Designing a nanobody against the toxin RelE

The target is the addiction module toxin RelE from Spirochaetota, or possibly one domain of it: MPTFEKQWKEANLSDDDLKDLEVFLCEHPEAGDLIQGTGGLRKLRWSIPGKGKSGGIRTLYVDFAAYEQIHMITCFRKANKESLSKAEKQSIKSLIDQIKDNLRKKRSSK

The starting binder is a nanobody: QVQLVETGGGLVQPGGSLRLSCTASGFTIKDYPMTWYRQAPGKQRELVAVINDSSSYINYTDSVRGRFTISRDNTKNMVYLQMNSLKPEDTAVYYCNVGSGSSWGQGTQVTVSS

The predicted pose of the binder on its target:
Amino acid sequence: MPTFEKQWKEANLSDDDLKDLEVFLCEHPEAGDLIQGTGGLRKLRWSIPGKGKSGGIRTLYVDFAAYEQIHMITCFRKANKESLSKAEKQSIKSLIDQIKDNLRKKRSSK
Amino acid sequence: QVQLVETGGGLVQPGGSLRLSCTASGFTIKDYPMTWYRQAPGKQRELVAVINDSSSYINYTDSVRGRFTISRDNTKNMVYLQMNSLKPEDTAVYYCNVGSGSSWGQGTQVTVSS
């Protein structure tokens, strides 16, 4: 699924900008606020000081602690999207469940 | 023009307290996680404390947990570090930063000495 990386690039943010976010989340996986009804999705506001005009980007991710992995699900600027709809939360919950199932299968086949 | 200025350091005896302040200019801290780091002589810079944008997540390195408190005042564009029960091991230059940070100010020296 190309959603996070595609949306990050469409927001004119670089791979180096993403690395900074990834470093932060590796150290602080619980820094994002939990979104109810999604099975573990967290939202963290992020931005690069002195870069761009926008008031930041919402980054949406899941910490699969049992598998020591953080999955970046999607991102969007506030100007483009205010919040997730109920339908979007349900769709993301299904995606998160599928990722968890895939992680379980990979661990079993190794 | 993004600038972070740390103040409040000084010389204190073990068991004493200090309150550090970080003043931000050129941006508003409202939308960012803010952090405190420290660097002791001859050591690598280490994370001390972090507070996210909404103050719903706060974390500390183990050596300061229970003694230090990070807080923010978005209306004043400031971040604070209250340091209690100070130990000689807390001696360092303290820096604030935005998120994981790549740009550092002068810092403020904290010296804990008997």

The site on RelE centers on a strand running from Lys43 to Trp46, followed by a loop carrying Ser47, Pro49, Gly55 and Gly56. Nearby are Phe24, on a helix, and a loop carrying His28, Ala31 and Asp33.

All structures and outcomes here are computed, not measured. Numbering is sequential along each chain and follows no antibody scheme. Every substitution is in the binder, and each mutant is compared with its parent, the best design so far. The starting design has no reliable pose on RelE.

1. What do aspartate 53 to glutamate and serine 100 to aspartate do to binding? Prediction: Decline. These substitutions lengthen an acid in the CDR2 loop and add one in CDR3. Neither design docks convincingly, so contacts cannot explain the loss.

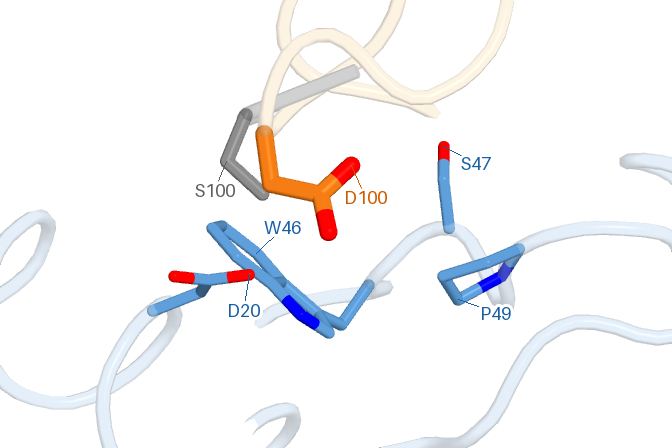
Serine 100 to aspartate, with the parent laid onto the mutant's pose, shows the old side chain in gray, the new in orange, and target Trp46 and Ser47 in blue. In every panel, a dashed line is a polar contact in that particular model; the discussion ignores those that don't recur across predictions.

2. Does binding survive valine 98 to aspartate intact? Prediction: No, it weakens. A charge may be unwelcome at this hydrophobic CDR3 position, though there is no trustworthy pose to check.

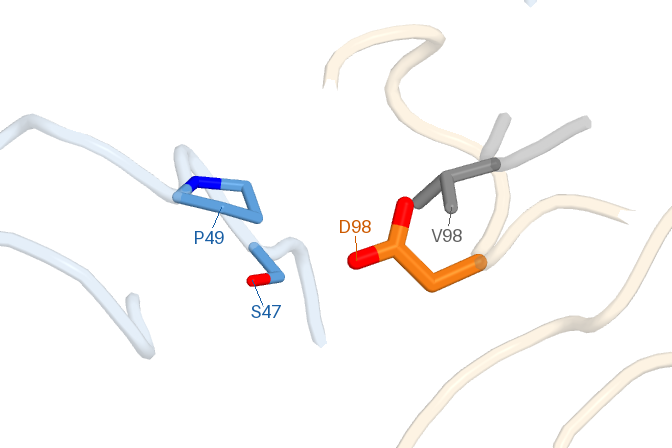
Valine 98 to aspartate, with target Ser47 and Pro49.

3. Do proline 33 to valine and valine 50 to threonine hurt or help binding? Prediction: They hurt. CDR1 loses a rigid ring and CDR2 becomes more polar. The pose remains uncertain, and either change could be responsible.

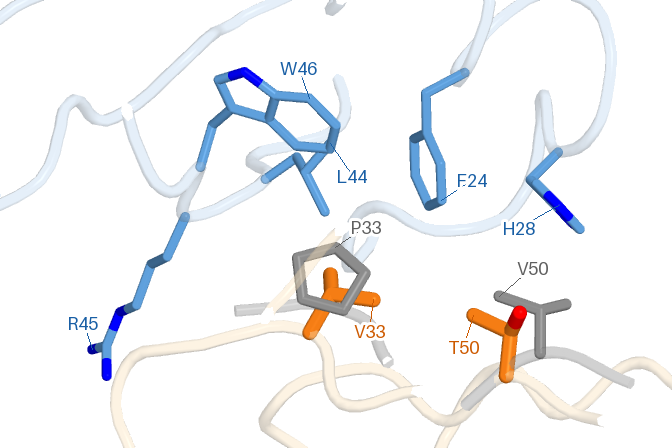
Proline 33 to valine and valine 50 to threonine, with target Phe24, His28 and Trp46.

4. Which way do aspartate 31 to asparagine and glycine 99 to alanine shift affinity? Prediction: Upward. A credible pose emerges. In CDR1, Asn31 hydrogen-bonds to target Arg45 and rests against it and Gly55, while in CDR3, Ala99 meets target Phe24 and Trp46. A neutral amide and a methyl group plausibly suit these polar and aromatic patches, but their effects cannot be separated. This mutant becomes the parent.

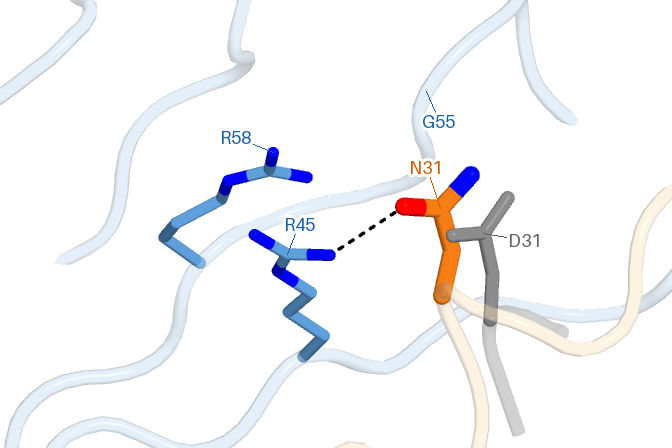
Aspartate 31 to asparagine, with target Arg45, Gly55 and Arg58.

5. Does the aspartate 53 to glutamate mutant bind more tightly than its parent? Prediction: No, less tightly. Binder Asp53 forms a salt bridge with target Arg45, close to the target's like-charged Asp33. Glutamate keeps the charge but leaves the pose uncertain, suggesting that its extra length fits poorly in this parent.

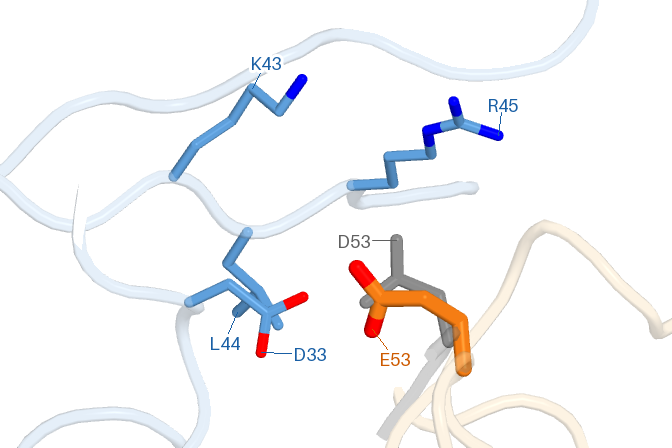
Aspartate 53 to glutamate, with target Asp33 and Arg45.

6. True or false: with serine 102 to proline, the binder falls behind its parent? Prediction: True, it binds less well. Ser102 in CDR3 has no consistent target partner, so direct contacts do not explain why the mutant fails to dock reliably.

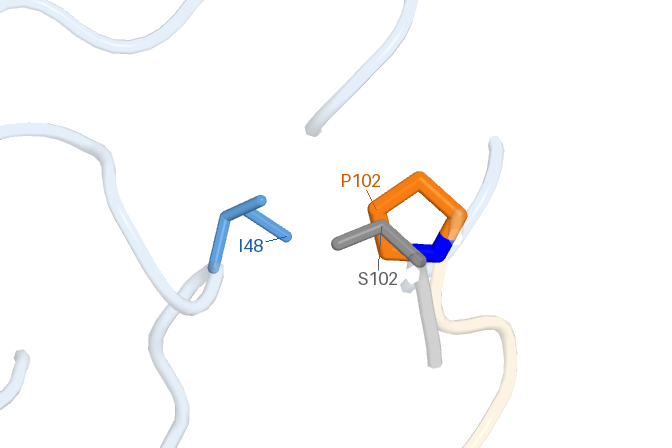
Serine 102 to proline, with target Ile48.

7. In brief, what does serine 100 to tryptophan do to binding? Prediction: A steep decline. Binder Ser100 lies against target Trp46 and hydrogen-bonds to the backbone of Ser47. The mutant has no dependable pose, perhaps because the large indole cannot fit there.

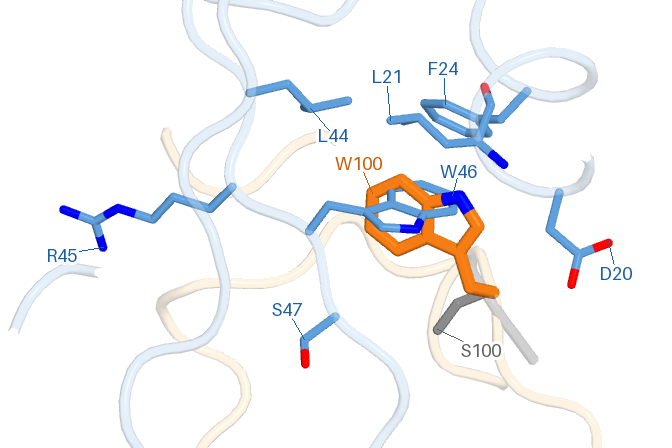
Serine 100 to tryptophan, laid onto the parent's pose, with target Phe24, Trp46 and Ser47.

8. Does binding survive tyrosine 32 to leucine intact? Prediction: Yes, and it improves greatly. In CDR1, Tyr32 contacts target Ser47, whereas leucine also reaches Pro49. Binder Asn31 trades its hydrogen bond to target Arg45 for backbone-to-backbone bonds with Trp46 and Ser47, and binder Asp53 is no longer close to target Asp33. Removing the ring may let CDR1 settle along the target's backbone. This mutant becomes the parent.

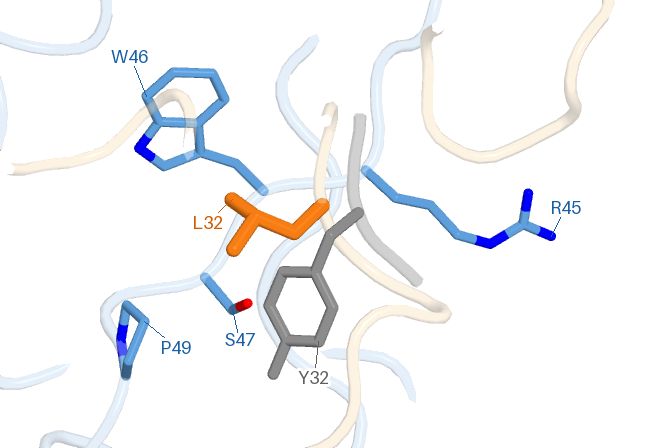
Tyrosine 32 to leucine, with target Trp46, Ser47 and Pro49.

9. Does lysine 30 to isoleucine hurt or help binding? Prediction: Neither. Both residues only graze target Arg45 from CDR1, which probably explains the indifference. The parent keeps lysine.

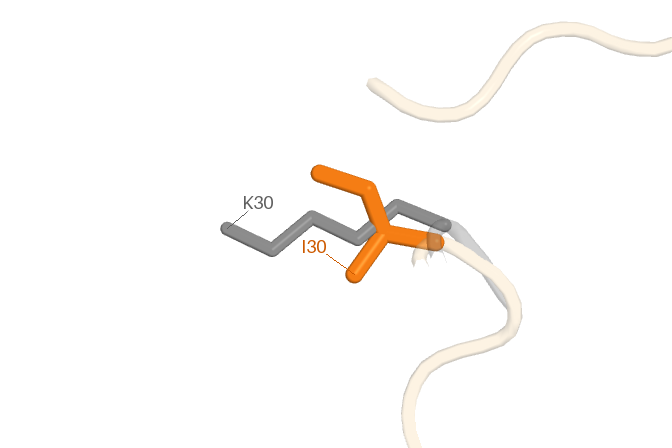
Lysine 30 to isoleucine, with no target residue near enough to draw.

10. Which way do leucine 32 to phenylalanine and asparagine 59 to serine shift affinity? Prediction: Sharply downward. Binder Phe32 still meets target Ser47, but both it and binder Phe27 lose Pro49. Binder Asn31 exchanges its backbone pairing for a bond to target Arg45, and binder Asp53 again approaches target Asp33. In CDR2, Ser59 adds only a faint contact with target His28.

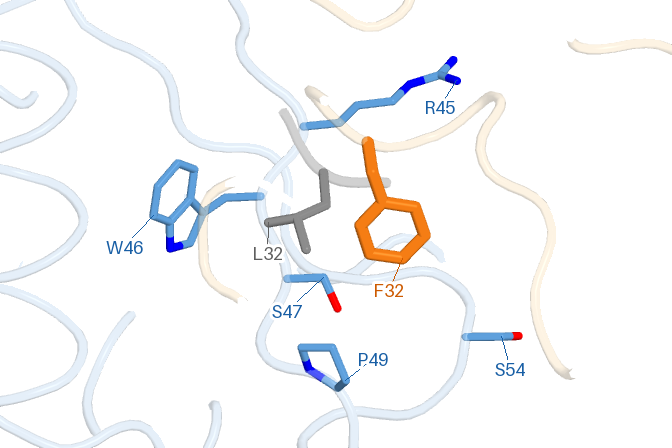
Leucine 32 to phenylalanine, with target Arg45, Ser47 and Pro49.

11. Does leucine 32 to phenylalanine alone give tighter binding than the parent? Prediction: No, far weaker. The ring contacts target Ser47 and Pro49, as leucine does, and adds Ile48. However, binder Phe27 loses target Pro49, and binder Asn31 loses its backbone bond to target Trp46. The ring seems to gain its contacts at its neighbors' expense.

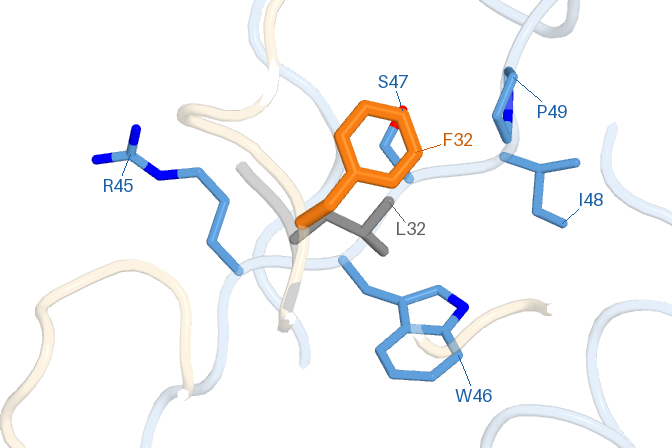
Leucine 32 to phenylalanine, with target Ser47, Ile48 and Pro49.

12. True or false: lysine 30 to isoleucine, asparagine 31 to aspartate, leucine 32 to phenylalanine and serine 56 to arginine together weaken binding? Prediction: True. In CDR2, Arg56 replaces a hydrogen bond to target Asp33 with a salt bridge. Ile30 still skims target Arg45, and Phe32 adds target Ile48. Asp31 keeps the backbone bond to target Trp46, but loses Ser47 and shifts from Gly55 to Gly56. The CDR1 changes may outweigh any benefit from the salt bridge.

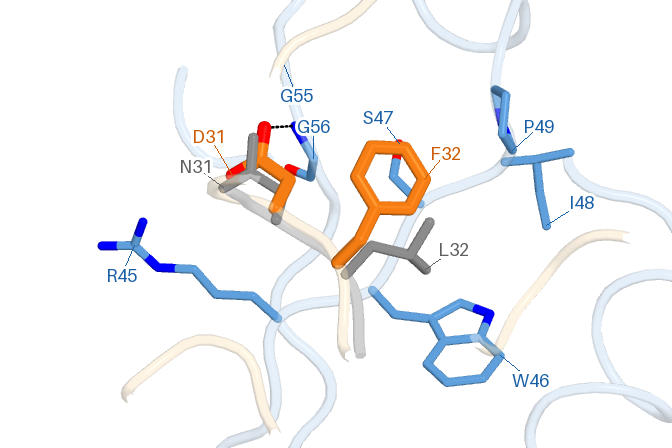
Asparagine 31 to aspartate and leucine 32 to phenylalanine, with target Trp46, Ser47 and Gly56.

13. In brief, how does binding respond to asparagine 31 to aspartate, leucine 32 to phenylalanine, serine 55 to alanine and alanine 99 to glycine? Prediction: A large decline. No clear pose remains. Binder Ser55 in CDR2 has no steady contact to lose, but Gly99 lacks the methyl that faces target Phe24 and Trp46. That may compound the cost of phenylalanine.

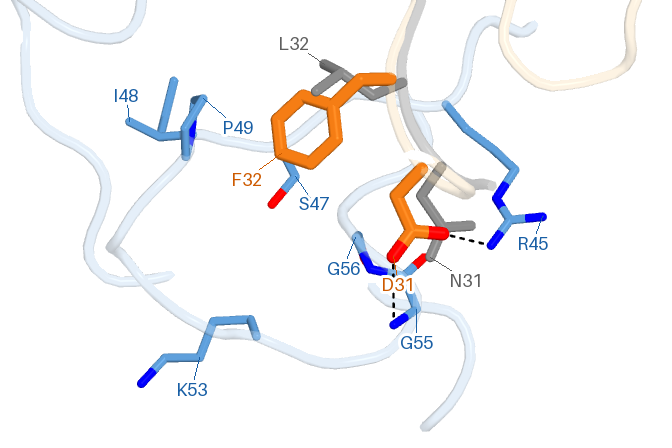
Asparagine 31 to aspartate and leucine 32 to phenylalanine, with target Ser47, Pro49 and Gly55.

14. Does binding survive leucine 32 to alanine, asparagine 52 to arginine, valine 98 to alanine and glycine 101 to alanine intact? Prediction: No, it weakens greatly. The parent's Leu32 and Val98 both meet target Pro49, its Asn52 in CDR2 bonds to the backbone of target Ala31, and its Gly101 in CDR3 brushes target Asp20. Reduced hydrophobic packing or crowding by arginine could explain why the pose becomes unreliable.

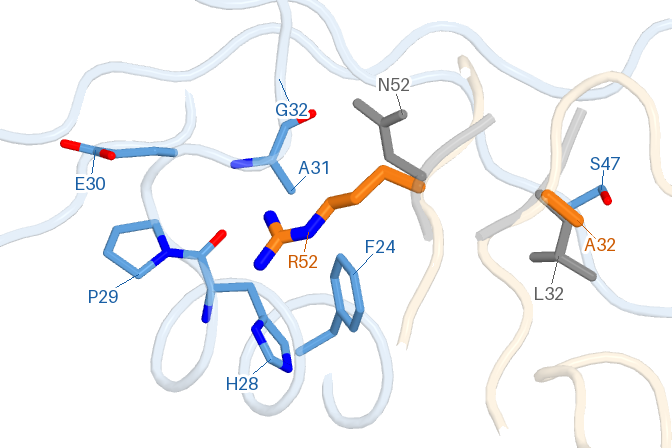
Asparagine 52 to arginine and leucine 32 to alanine, laid onto the parent's pose, with target His28, Ala31 and Ser47.

15. Do asparagine 31 to aspartate, leucine 32 to phenylalanine, serine 56 to lysine and glycine 101 to serine hurt or help binding? Prediction: They hurt badly. Lysine could in principle pair with target Asp33, but no credible pose supports this. Disturbed CDR1 backbone pairing is a plausible cause, though it is not isolated here.

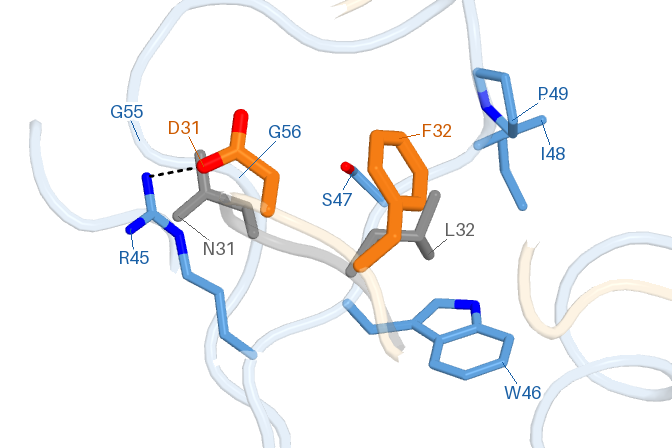
Asparagine 31 to aspartate and leucine 32 to phenylalanine, with target Trp46, Ser47 and Pro49.

16. Which way does affinity move with lysine 30 to isoleucine, leucine 32 to threonine, aspartate 53 to glutamate and serine 102 to proline? Prediction: Upward. Glu53 trades the salt bridge with target Arg45 for a hydrogen bond to its backbone, despite lying near target Asp33. Binder Asn31 also gains a bond to Arg45. Thr32 gives up leucine's packing and only grazes target Arg45 and Ser47, while Ile30 stays peripheral and Pro102 has no steady partner. Glu53 and Pro102 each hurt alone in an earlier parent, so their effects may depend on context. All four substitutions carry forward.

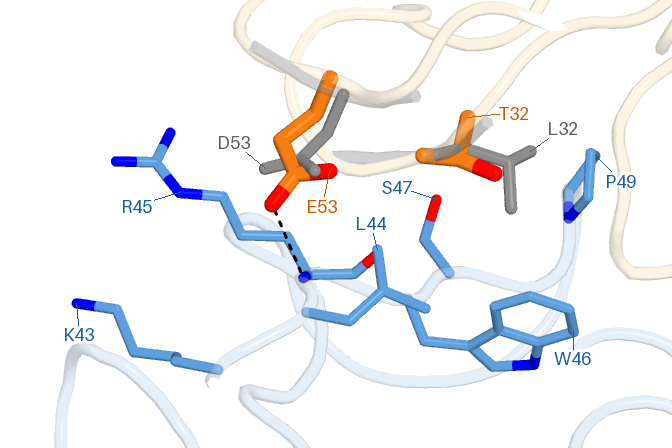
Aspartate 53 to glutamate and leucine 32 to threonine, with target Arg45 and Ser47.

17. Does the threonine 32 to tyrosine mutant bind more tightly than its parent? Prediction: No, far less tightly. Threonine's light contacts with target Arg45 and Ser47 give way to an uncertain pose, again suggesting that an aromatic ring here keeps CDR1 from seating well.

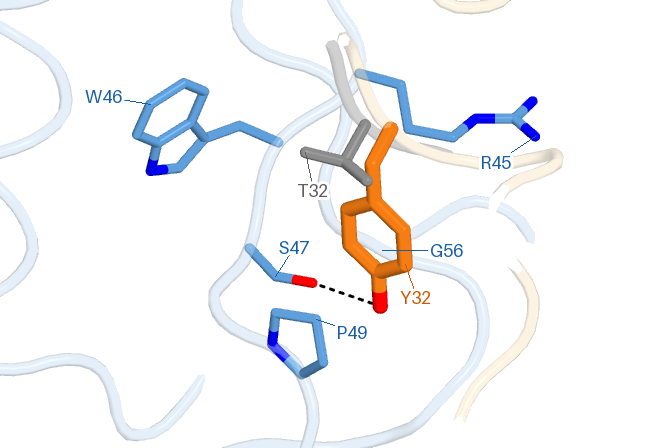
Threonine 32 to tyrosine, with target Arg45, Ser47 and Pro49.

The best design is mutant 16, which carries Ile30, Asn31, Thr32, Glu53, Ala99 and Pro102. It has a confidently modelled interface and is predicted to bind far better than the start: QVQLVETGGGLVQPGGSLRLSCTASGFTIINTPMTWYRQAPGKQRELVAVINESSSYINYTDSVRGRFTISRDNTKNMVYLQMNSLKPEDTAVYYCNVASGPSWGQGTQVTVSS

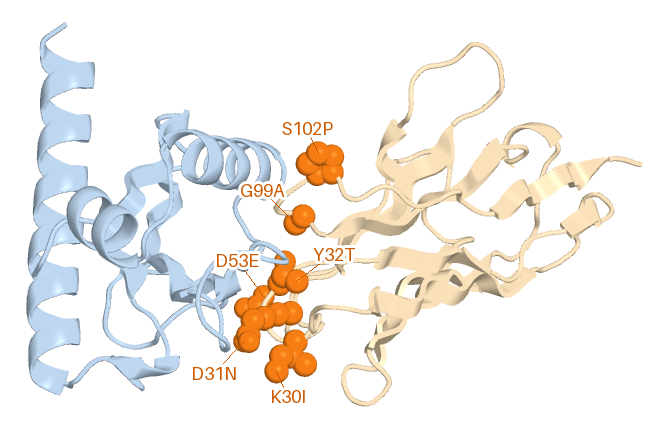
The final complex, with the target in pale blue, the binder in pale orange and the substituted side chains as orange spheres.

The predictions favor a binder that hydrogen-bonds along the target's backbone from Arg45 to Ser47, using an amide residue at 31, an acid at 53 and a small serine at 100. They also favor compact hydrophobic residues (Pro33, Val50 and Ala99) over the target's Phe24 and Trp46 patch, with binder Val2, Phe27 and Val98 around target Pro49. Polar CDR2 residues complete the interface: Asn52 bonds to target Ala31, Ser54 and Ser56 to target Asp33, and Tyr57 to target His28.

At binder position 32, the predictions favor leucine, or threonine in the final combination. They argue against aromatic rings there, tryptophan at 100 and aspartate at 98, and they support Glu53 and Pro102 only together with Ile30 and Thr32.